The starting design is a 112-residue nanobody (VHH) against a RelE family toxin from a type II toxin-antitoxin system of Nisaea sp. The target sequence may represent a single domain of that protein.

Target: MKEVRFTEAAHKQLRSLSEASRITVKIQRYAETGEGNVVALRGSPGFRIRIGNYRAIFTETGTEILVHAVGRRRKIYD

Starting design: EVQLVESGGGLVQAGGSLRLSCVASGIDVEDSYLAWYRQPPGNERDWVATIHGDETNYADSVKGRFTVSRDNAKNTLYLQMNSLEPEDTATYYCWDVYDDIWGQGTLVTVSS

Folding the sequences together gives this model.
């Protein structure tokens, strides 16, 4: 239903990830069905979707989803 | 664990300035998606500013007056607040958006 696009920054982040295809598919599923682990960011335009250990930050219009950032949750111990 | 600790709040006259700090541990501010929010007395938390990579964004009500920045060596996020107005009175929080972790907040009171 809605077209999914990535900012240059988000695209660069995604290309560095081994799970890039899985992340992209999950975001596209949200765009098509509304299903996903998605919460609205309080008081600002935008949403966060959880995809396993990853998070993506996006904005949404009537016709598109624009992904601004993709990141992995950090751990203290390595 | 991830922890965020805000400081720098206080009482200031209208037209004055303050700089808030948010010291992070358990994450690197350089690689994080971080935001400042504020909660006016008796109201909901409102978005103020966001910083991620080289990108910064501001709520319309603070554009031109507030600047978000970070010091990666100190692992600290800053909010420089200039030309303060009484409606800027609030508890200010930093938020690690990826991890959904909030700081405890720091109170800013702007008197007329």
């Amino acid at each position: 239903m809605k077209e999914v696009r990535f900012t240059e920054a988000a695209h660069k982040q995604l290309r560095s990830l081994s799970e890039a295809s899985r992340i992209t598919v999950k975001i596209q599923r949200y765009a098509e069905t509304g299903e996903g682990n998605v919460v609205a960011l309080r008081g600002s335009p935008g949403f966060r979707i959880r995809i396993g250990n990853y998070r993506a930050i996006f904005t949404e219009t009537g016709t598109e989803i624009l992904v601004h950032a993709v990141g992995r949750r950090r751990k203290i111990y390595d | 664990e991830v922890q965020l600790v805000e400081s720098g709040g206080g009482l200031v006259q209208a037209g004055g300035s303050l700089r808030l700090s948010c010291v992070a541990s358990g994450i690197d501010v350089e690689d994080s998606y971080l935001a400042w929010y504020r909660q006016p007395p008796g109201n909901e938390r409102d978005w103020v500013a966001t910083i991620h990579g080289d990108e910064t964004n501001y709520a319309d009500s603070v554009k031109g007056r507030f600047t978000v920045s970070r010091d990666n060596a100190k692992n600290t996020l800053y909010l420089q607040m200039n030309s303060l107005e009484p409606e800027d009175t609030a508890t200010y929080y930093c938020w690690d958006v990826y991890d959904d972790i909030w700081g405890q907040g720091t109170l800013v009171t702007v008197s007329s």

Residues are numbered sequentially along each chain, not by an antibody scheme. Every structure and every gain or loss of binding described here comes from computation, and none has been confirmed by measurement.

The binder sits against the target's strands and the loops beside them. In CDR1, Tyr33 rests on the target's Ile57 and Ala69, while the binder's Ile27 and Asp31 meet target Arg74, the aspartate through a salt bridge. His52 in CDR2 hydrogen-bonds to Gln13 in a target helix. CDR3 runs across the strands, with Trp95 and Val97 against target Leu41, Tyr98 against target Arg55, Ile57 and Gly71, and Asp99 paired with target Arg73. From the framework, Tyr37 and Trp47 reach the target loop around Arg42 and Ser44.

Each mutant is compared with the parent sequence, meaning the best design up to that point. All mutations are in the binder.

Y33L replaces the CDR1 tyrosine that lies on the target's Ile57 and Ala69. The prediction flags this mutant as probably looser than the parent sequence. No reliable bound arrangement emerges, so its contacts cannot be read. Leucine is hydrophobic, but it may be too short to cover the surface that the tyrosine reaches.

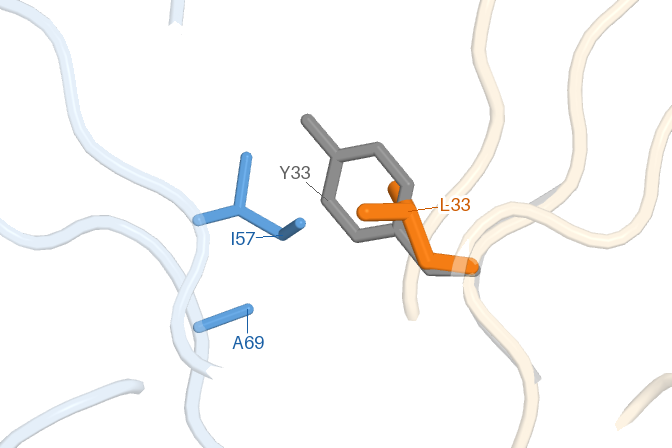
Y33L laid onto the parent's pose beside target Ile57 and Ala69, with the old side chain in gray, the new one in orange and target residues in blue. In every panel, a dashed line is a polar contact in that particular model; a bond that most other predictions lack is treated as absent in the text.

Y33F keeps the ring that meets target Ile57 and Ala69 and removes only its hydroxyl. It seems from the modelling that this mutant binds less strongly than the parent sequence, and its placement is uncertain. Both substitutions here discard the hydroxyl, which suggests that it matters, although the starting contacts show no hydrogen bond to explain why.

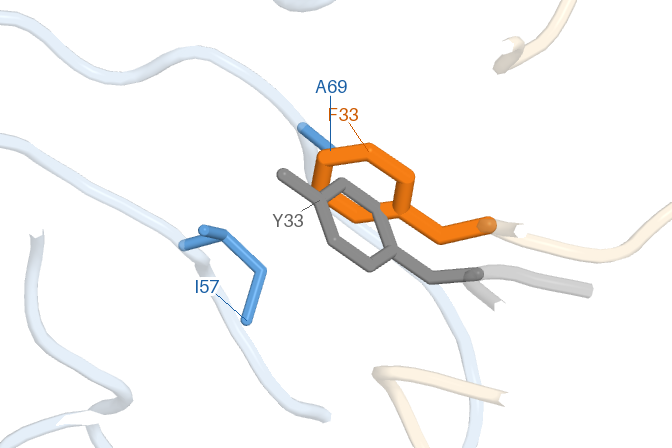
Y33F with target Ile57 and Ala69.

Y33L+Y98A combines the leucine with removal of the CDR3 ring that lies against target Arg55, Ile57 and Gly71. The takeaway is that predicted binding deteriorates. The complex is too uncertain to inspect. Shrinking both tyrosines probably leaves Ile57 poorly covered, but Y33L is unfavorable alone, so the alanine's share is unknown.

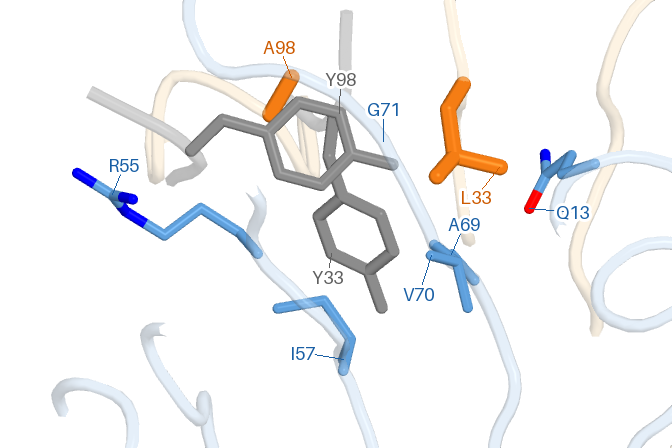
Y33L+Y98A with target Gln13, Arg55, Ile57, Ala69, Val70 and Gly71.

Y98R changes that CDR3 tyrosine alone, at a position that also makes a backbone hydrogen bond to target Arg55. In the modelled complex, this is an affinity-reducing change. There is no dependable pose, but electrostatics offers a likely reason: the mutation brings a positive charge close to the target's Arg55 and its run of arginines from Arg72 to Arg74.

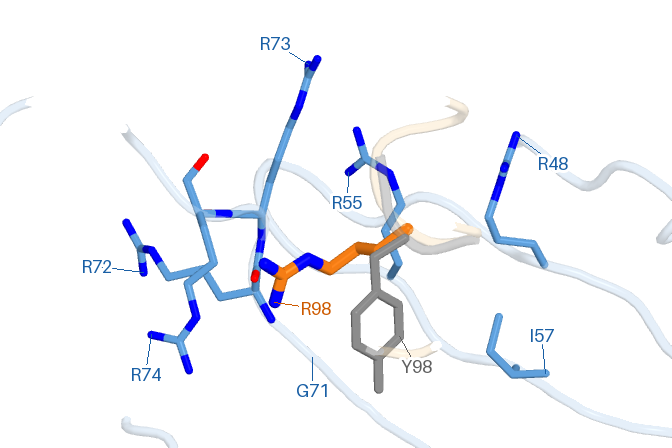
Y98R laid onto the parent's pose among target Arg48, Arg55, Ile57, Gly71 and Arg72 to Arg74.

D31E+Y98S lengthens the CDR1 acid that pairs with target Arg74 and puts a small polar residue in place of the ring on target Arg55, Ile57 and Gly71. This mutant is expected to bind less tightly than the parent sequence. It finds no clear position on the target. Lost nonpolar contact at binder position 98 is a plausible cause, though the glutamate may also contribute.

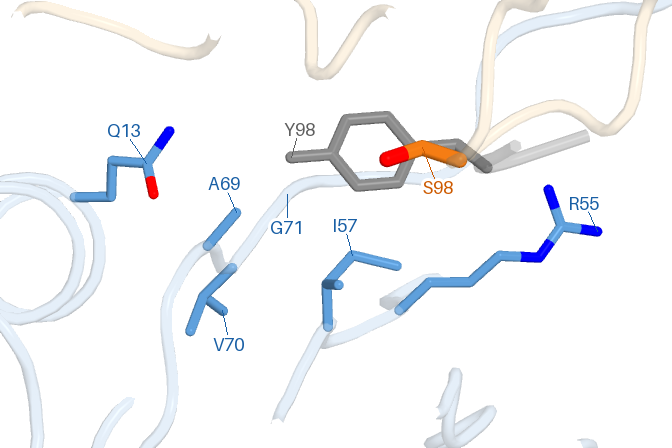
Y98S, from D31E+Y98S, with target Gln13, Arg55, Ile57, Ala69, Val70 and Gly71.

Y33P+D99P replaces the tyrosine on target Ile57 and Ala69 and the aspartate salt-bridged to target Arg73. The prediction classes it as affinity-reducing, and no trustworthy complex results. Proline restricts the backbone and cannot donate a backbone hydrogen bond, so either mutation could distort its part of the binder, on top of removing a ring or a charge.

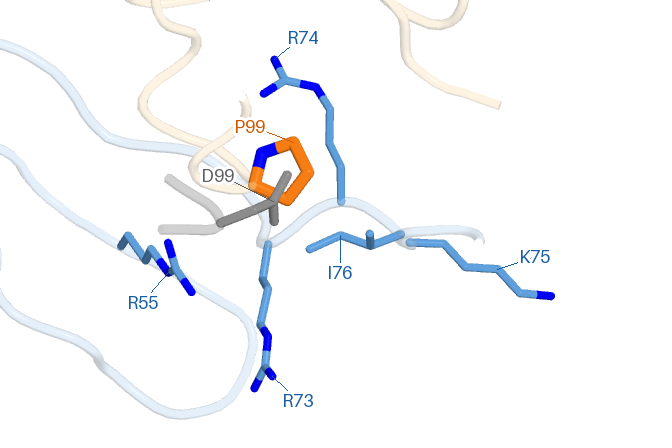
D99P, from Y33P+D99P, with target Arg55, Arg73, Arg74, Lys75 and Ile76.

G26K+D100N alters two peripheral residues: Gly26 only grazes target Arg74 and Ile76, and Asp100 only grazes target Arg48. It is flagged as probably looser than the parent sequence in the prediction. Its pose is unresolved, and such faint original contacts explain little. Both mutations make the binder more positive near basic target residues, which may be the cost.

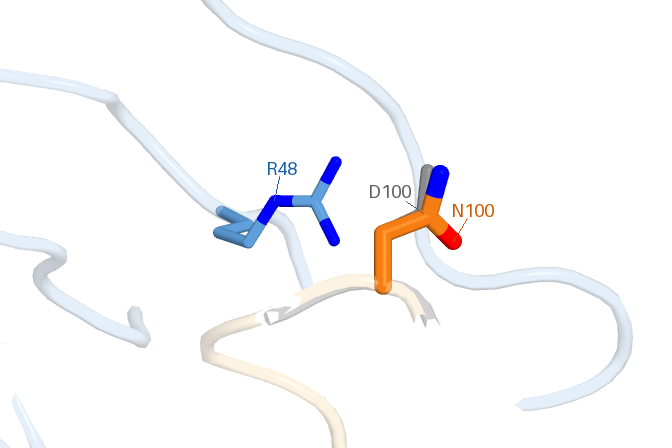
D100N, from G26K+D100N, laid onto the parent's pose beside target Arg48.

Y98F+D99S removes the hydroxyl from the ring on target Arg55, Ile57 and Gly71, along with the acid paired with target Arg73. It seems that this mutant binds more strongly in the model, and it becomes the parent sequence. Phe98 extends its contacts to target Ala69 and Val70, though the backbone bond to Arg55 is gone. Ser99 trades the salt bridge for a backbone-to-backbone hydrogen bond with target Arg73. Elsewhere, the binder's Gly26 and Asp28 engage target Lys75, by a backbone bond and a salt bridge respectively, while binder Tyr37 loses its bond to target Ser44. A fully nonpolar side chain may suit the strand surface better, but neither mutation can be credited separately.

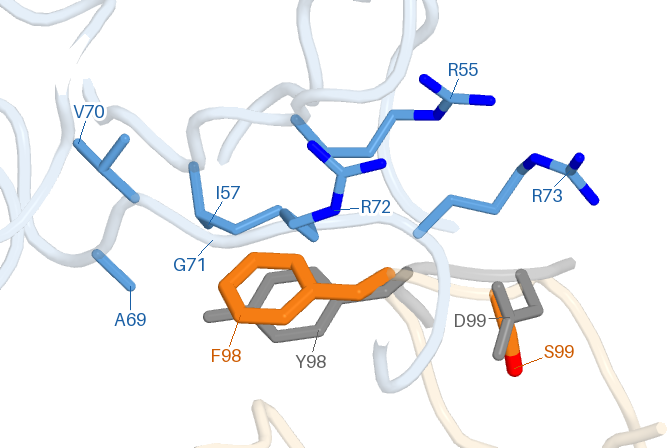
Y98F+D99S with target Arg55, Ile57 and Ala69 to Arg73.

G26Y+D96Y puts tyrosines in place of the glycine whose backbone bonds to target Lys75 and a CDR3 aspartate that just brushes target Arg73. Here the takeaway is that predicted binding deteriorates sharply. The mutant cannot be placed with any certainty. Glycine allows backbone angles that tyrosine disfavors, and the added bulk or lost negative charge could also be responsible.

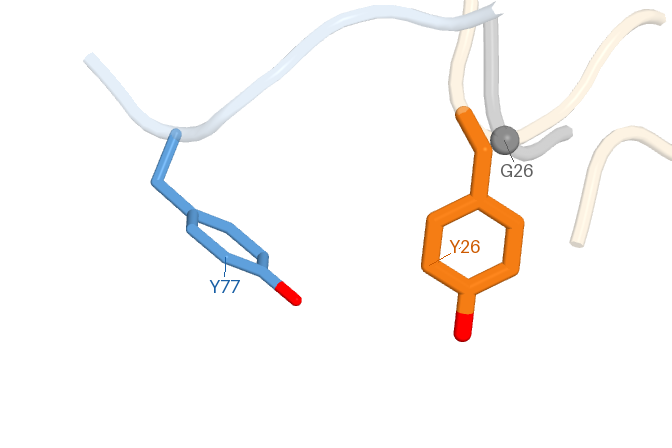
G26Y, from G26Y+D96Y, with target Tyr77.

H52S+F98L shrinks two side chains. His52 hydrogen-bonds to target Gln13 and the backbone of His68 and leans on Ala69, while Phe98 covers target Arg55, Ile57 and Ala69 to Gly71. For the modelled complex this is an affinity-enhancing change, and both mutations are carried forward. Leu98 restores the backbone bond to target Arg55 and keeps most of the ring's contacts, whereas Ser52 makes only slight contact with target His68 and Ala69. The binder's Tyr33 and Glu55 now reach His68, and its Val97 gains contact with target Leu41, but the links to target Lys75 disappear. The smaller residues may let the binder settle differently on the strands, though their contributions are not separated here.

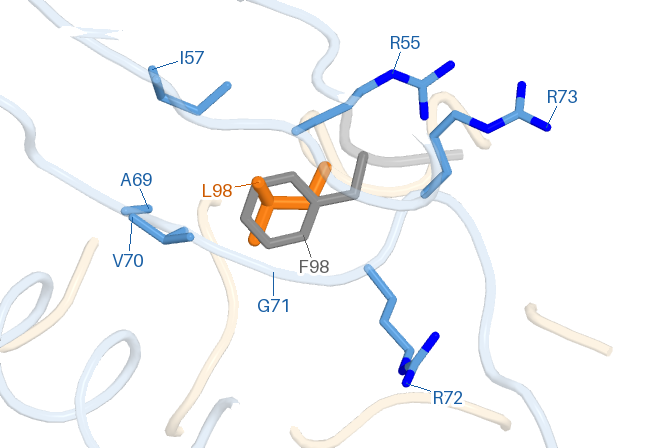
F98L, from H52S+F98L, with target Arg55, Ile57 and Ala69 to Arg73.

V97P changes a CDR3 residue that touches target Leu41 and Ile57 and hydrogen-bonds through its backbone to target Arg48. This mutant is predicted to bind more tightly than the parent sequence and takes its place. Pro97 keeps the same contacts, so the differences lie elsewhere. Binder Asp31 gains contact with target Ala9 and a salt bridge to Lys12, and binder Ser52 hydrogen-bonds to target His68 as Glu55 lets go of it. The binder's Tyr33 leaves target Ala69, and its Asp100 sits less closely against target Arg48. Proline may hold CDR3 in a shape that suits the site while still offering a nonpolar surface and a backbone carbonyl.

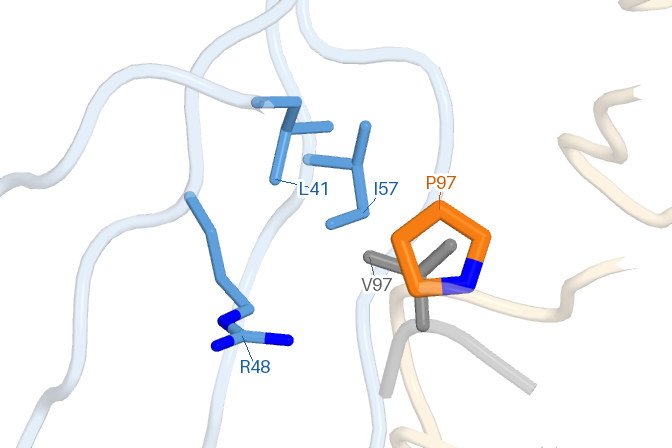
V97P with target Leu41, Arg48 and Ile57.

Y33F+L98F puts phenylalanine at two positions. Tyr33 now lies on target Ile57 and His68, and Leu98 spans target Arg55, Ile57 and Ala69 to Gly71, with its backbone bonded to Arg55. The computed classification is strongly affinity-reducing. Phe33 touches Ala69 instead of His68, and Phe98 meets the same residues as leucine but lacks the backbone bond. Contacts from binder Asp31 to target Ala9 and from binder Ile101 to target Arg74 are also lost. The binder appears to shift on the site, and this pair does not show which ring is responsible.

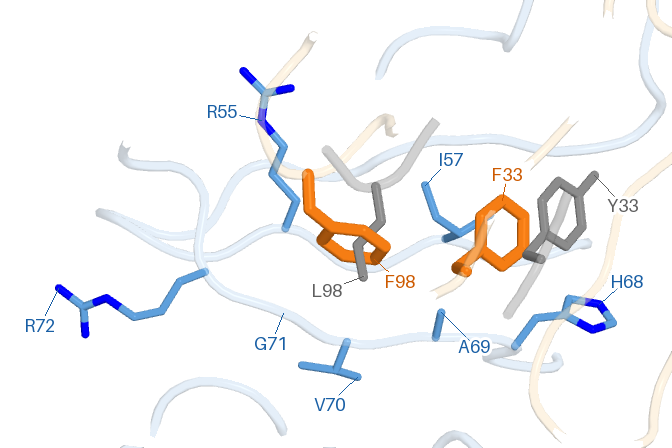
Y33F+L98F with target Arg55, Ile57 and His68 to Arg72.

D31E+L98M lengthens the aspartate that meets target Ala9, Lys12 and Gln13, and exchanges the leucine on the target's strands for an unbranched side chain. The prediction marks it as probably looser than the parent sequence. Glu31 preserves the aspartate's contacts, and Met98 keeps the backbone bond to target Arg55 but no longer touches Ile57. That gap is a plausible cause, although both mutants containing D31E fare worse than their parents and the glutamate cannot be excluded.

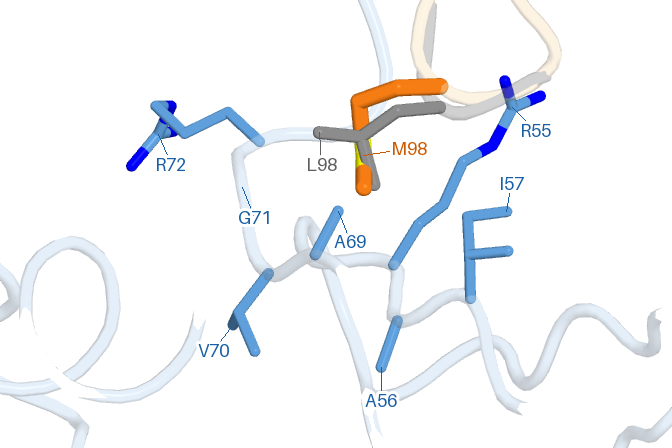
L98M, from D31E+L98M, with target Arg55 to Ile57 and Ala69 to Arg72.

Y33R+P97R introduces arginines where Tyr33 touches target Ile57 and His68 and Pro97 touches target Leu41 and Ile57. It seems from the calculation that this mutant binds far less strongly than the parent sequence. No credible pose is found. Long, charged side chains are probably a poor match for this nonpolar patch, particularly with the target's Arg48 nearby.

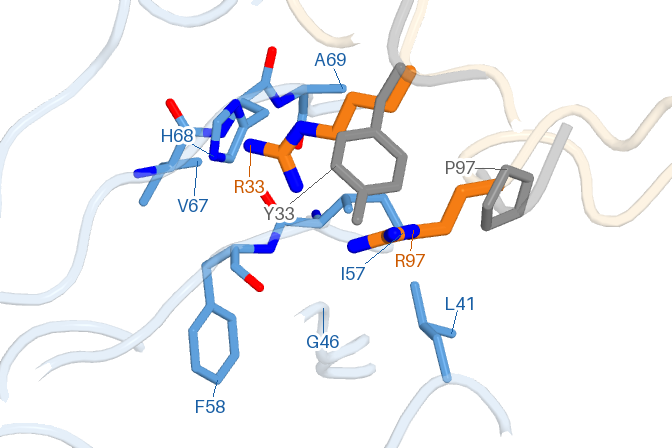
Y33R+P97R laid onto the parent's pose near target Leu41, Gly46, Ile57, His68 and Ala69.

L98F on its own replaces the leucine that covers target Arg55, Ile57 and Ala69 to Gly71. The takeaway is a steep deterioration in predicted binding. Phe98 touches the same residues, but its backbone bonds to target Arg74 instead of Arg55. Binder Val2 also reaches Arg74, binder Asp31 leaves target Ala9, and binder Ser52 exchanges its earlier contacts with target His68 for a bond to that residue's backbone. The ring may be too bulky for this arrangement and push the binder out of register. Phenylalanine was part of an earlier gain, but there it replaced tyrosine, alongside D99S and before H52S and V97P. This mutation alone could account for the large predicted loss with Y33F+L98F.

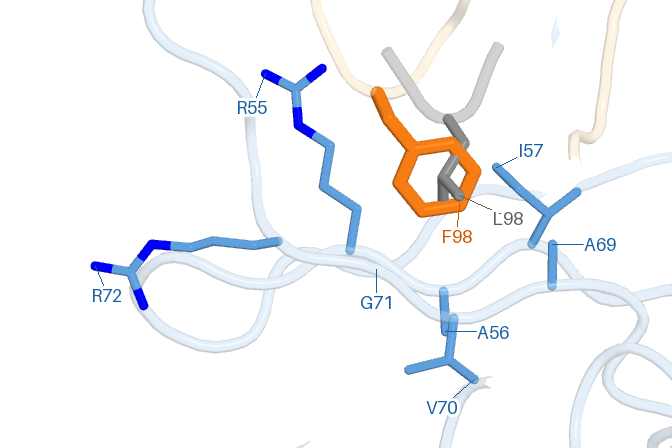
L98F with target Arg55 to Ile57 and Ala69 to Arg72.

D100Y replaces a CDR3 aspartate that now forms a salt bridge with target Arg48. In the computed complex, the change reduces affinity. Tyr100 hydrogen-bonds to Arg48 and lies against both it and Arg55, but binder Leu98 loses target Gly71 and binder Ile101 loses target Arg74. The added surface apparently does not repay the lost charge pair and the disturbance to neighboring residues.

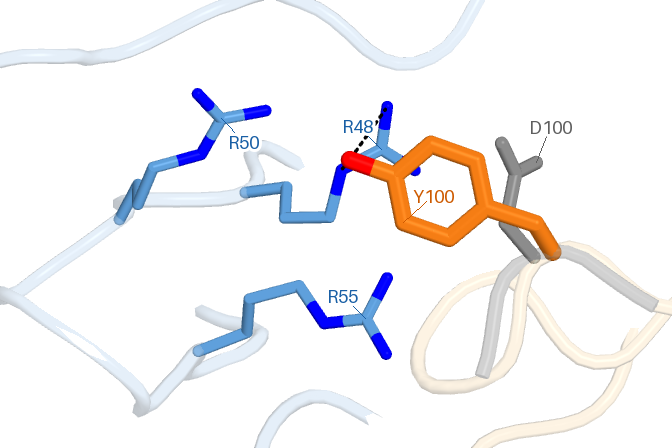
D100Y with target Arg48, Arg50 and Arg55.

L98A trims the side chain spanning target Arg55, Ile57 and Ala69 to Gly71 down to a methyl group. This mutant is predicted to bind less tightly than the parent sequence. Ala98 only skims the surface and lacks the backbone bond to Arg55, and a new contact between binder Tyr33 and target Leu41 does not compensate. With phenylalanine also unfavorable in this parent, the site appears to prefer an intermediate size.

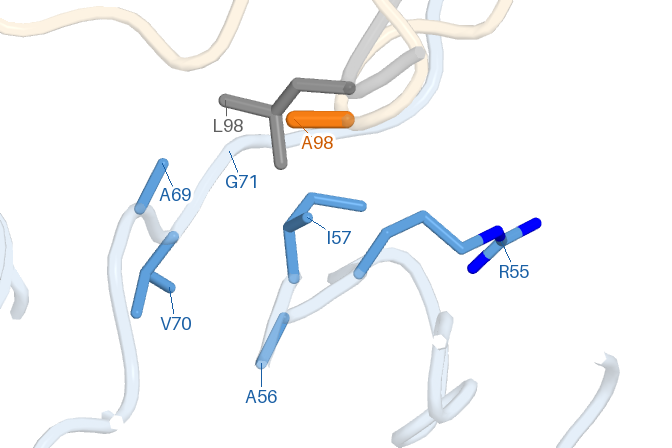
L98A with target Arg55 to Ile57 and Ala69 to Gly71.

The best design overall is the one reached with V97P, which carries H52S+V97P+Y98L+D99S relative to the start. It is predicted to bind far better than the starting design, and its interface is modelled with confidence.

Final design: EVQLVESGGGLVQAGGSLRLSCVASGIDVEDSYLAWYRQPPGNERDWVATISGDETNYADSVKGRFTVSRDNAKNTLYLQMNSLEPEDTATYYCWDPLSDIWGQGTLVTVSS

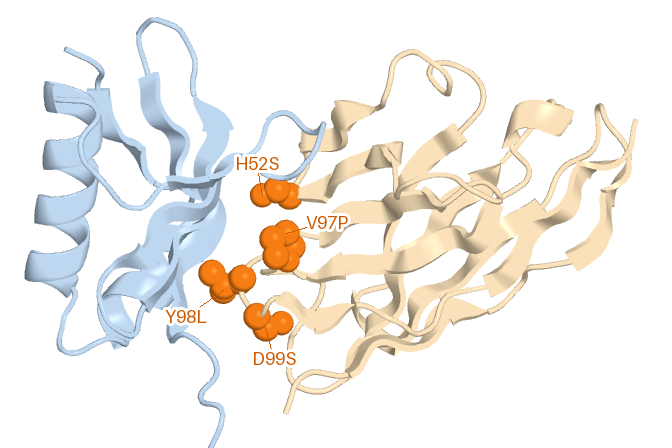
The whole final complex, with the target in pale blue, the binder in pale orange and the side chains that differ from the start as orange spheres.

The predictions favor a binder that covers the target's Leu41, Ile57 and Ala69 to Gly71 with well-fitted, largely nonpolar side chains. In the binder, that means leucine at 98 with its backbone bonded to target Arg55, proline at 97 beside Trp95, and tyrosine at 33 against target Ile57 and His68. Around this core they favor acids facing basic residues, with binder Asp31 at target Lys12 and binder Asp100 at target Arg48. Serines at binder positions 52 and 99 belong to the preferred design, though each was tested only with another mutation. The binder's Tyr37, Trp47 and Asn57 hold the target loop from Leu41 to Pro45, and its Ile101 meets target Arg74, but none of these was varied.

The predictions argue against adding positive charge near this arginine-rich face, replacing the binder's Tyr33, or giving up its Asp100. Once the rest of this interface is in place, they also disfavor either a ring or a very small side chain at binder position 98.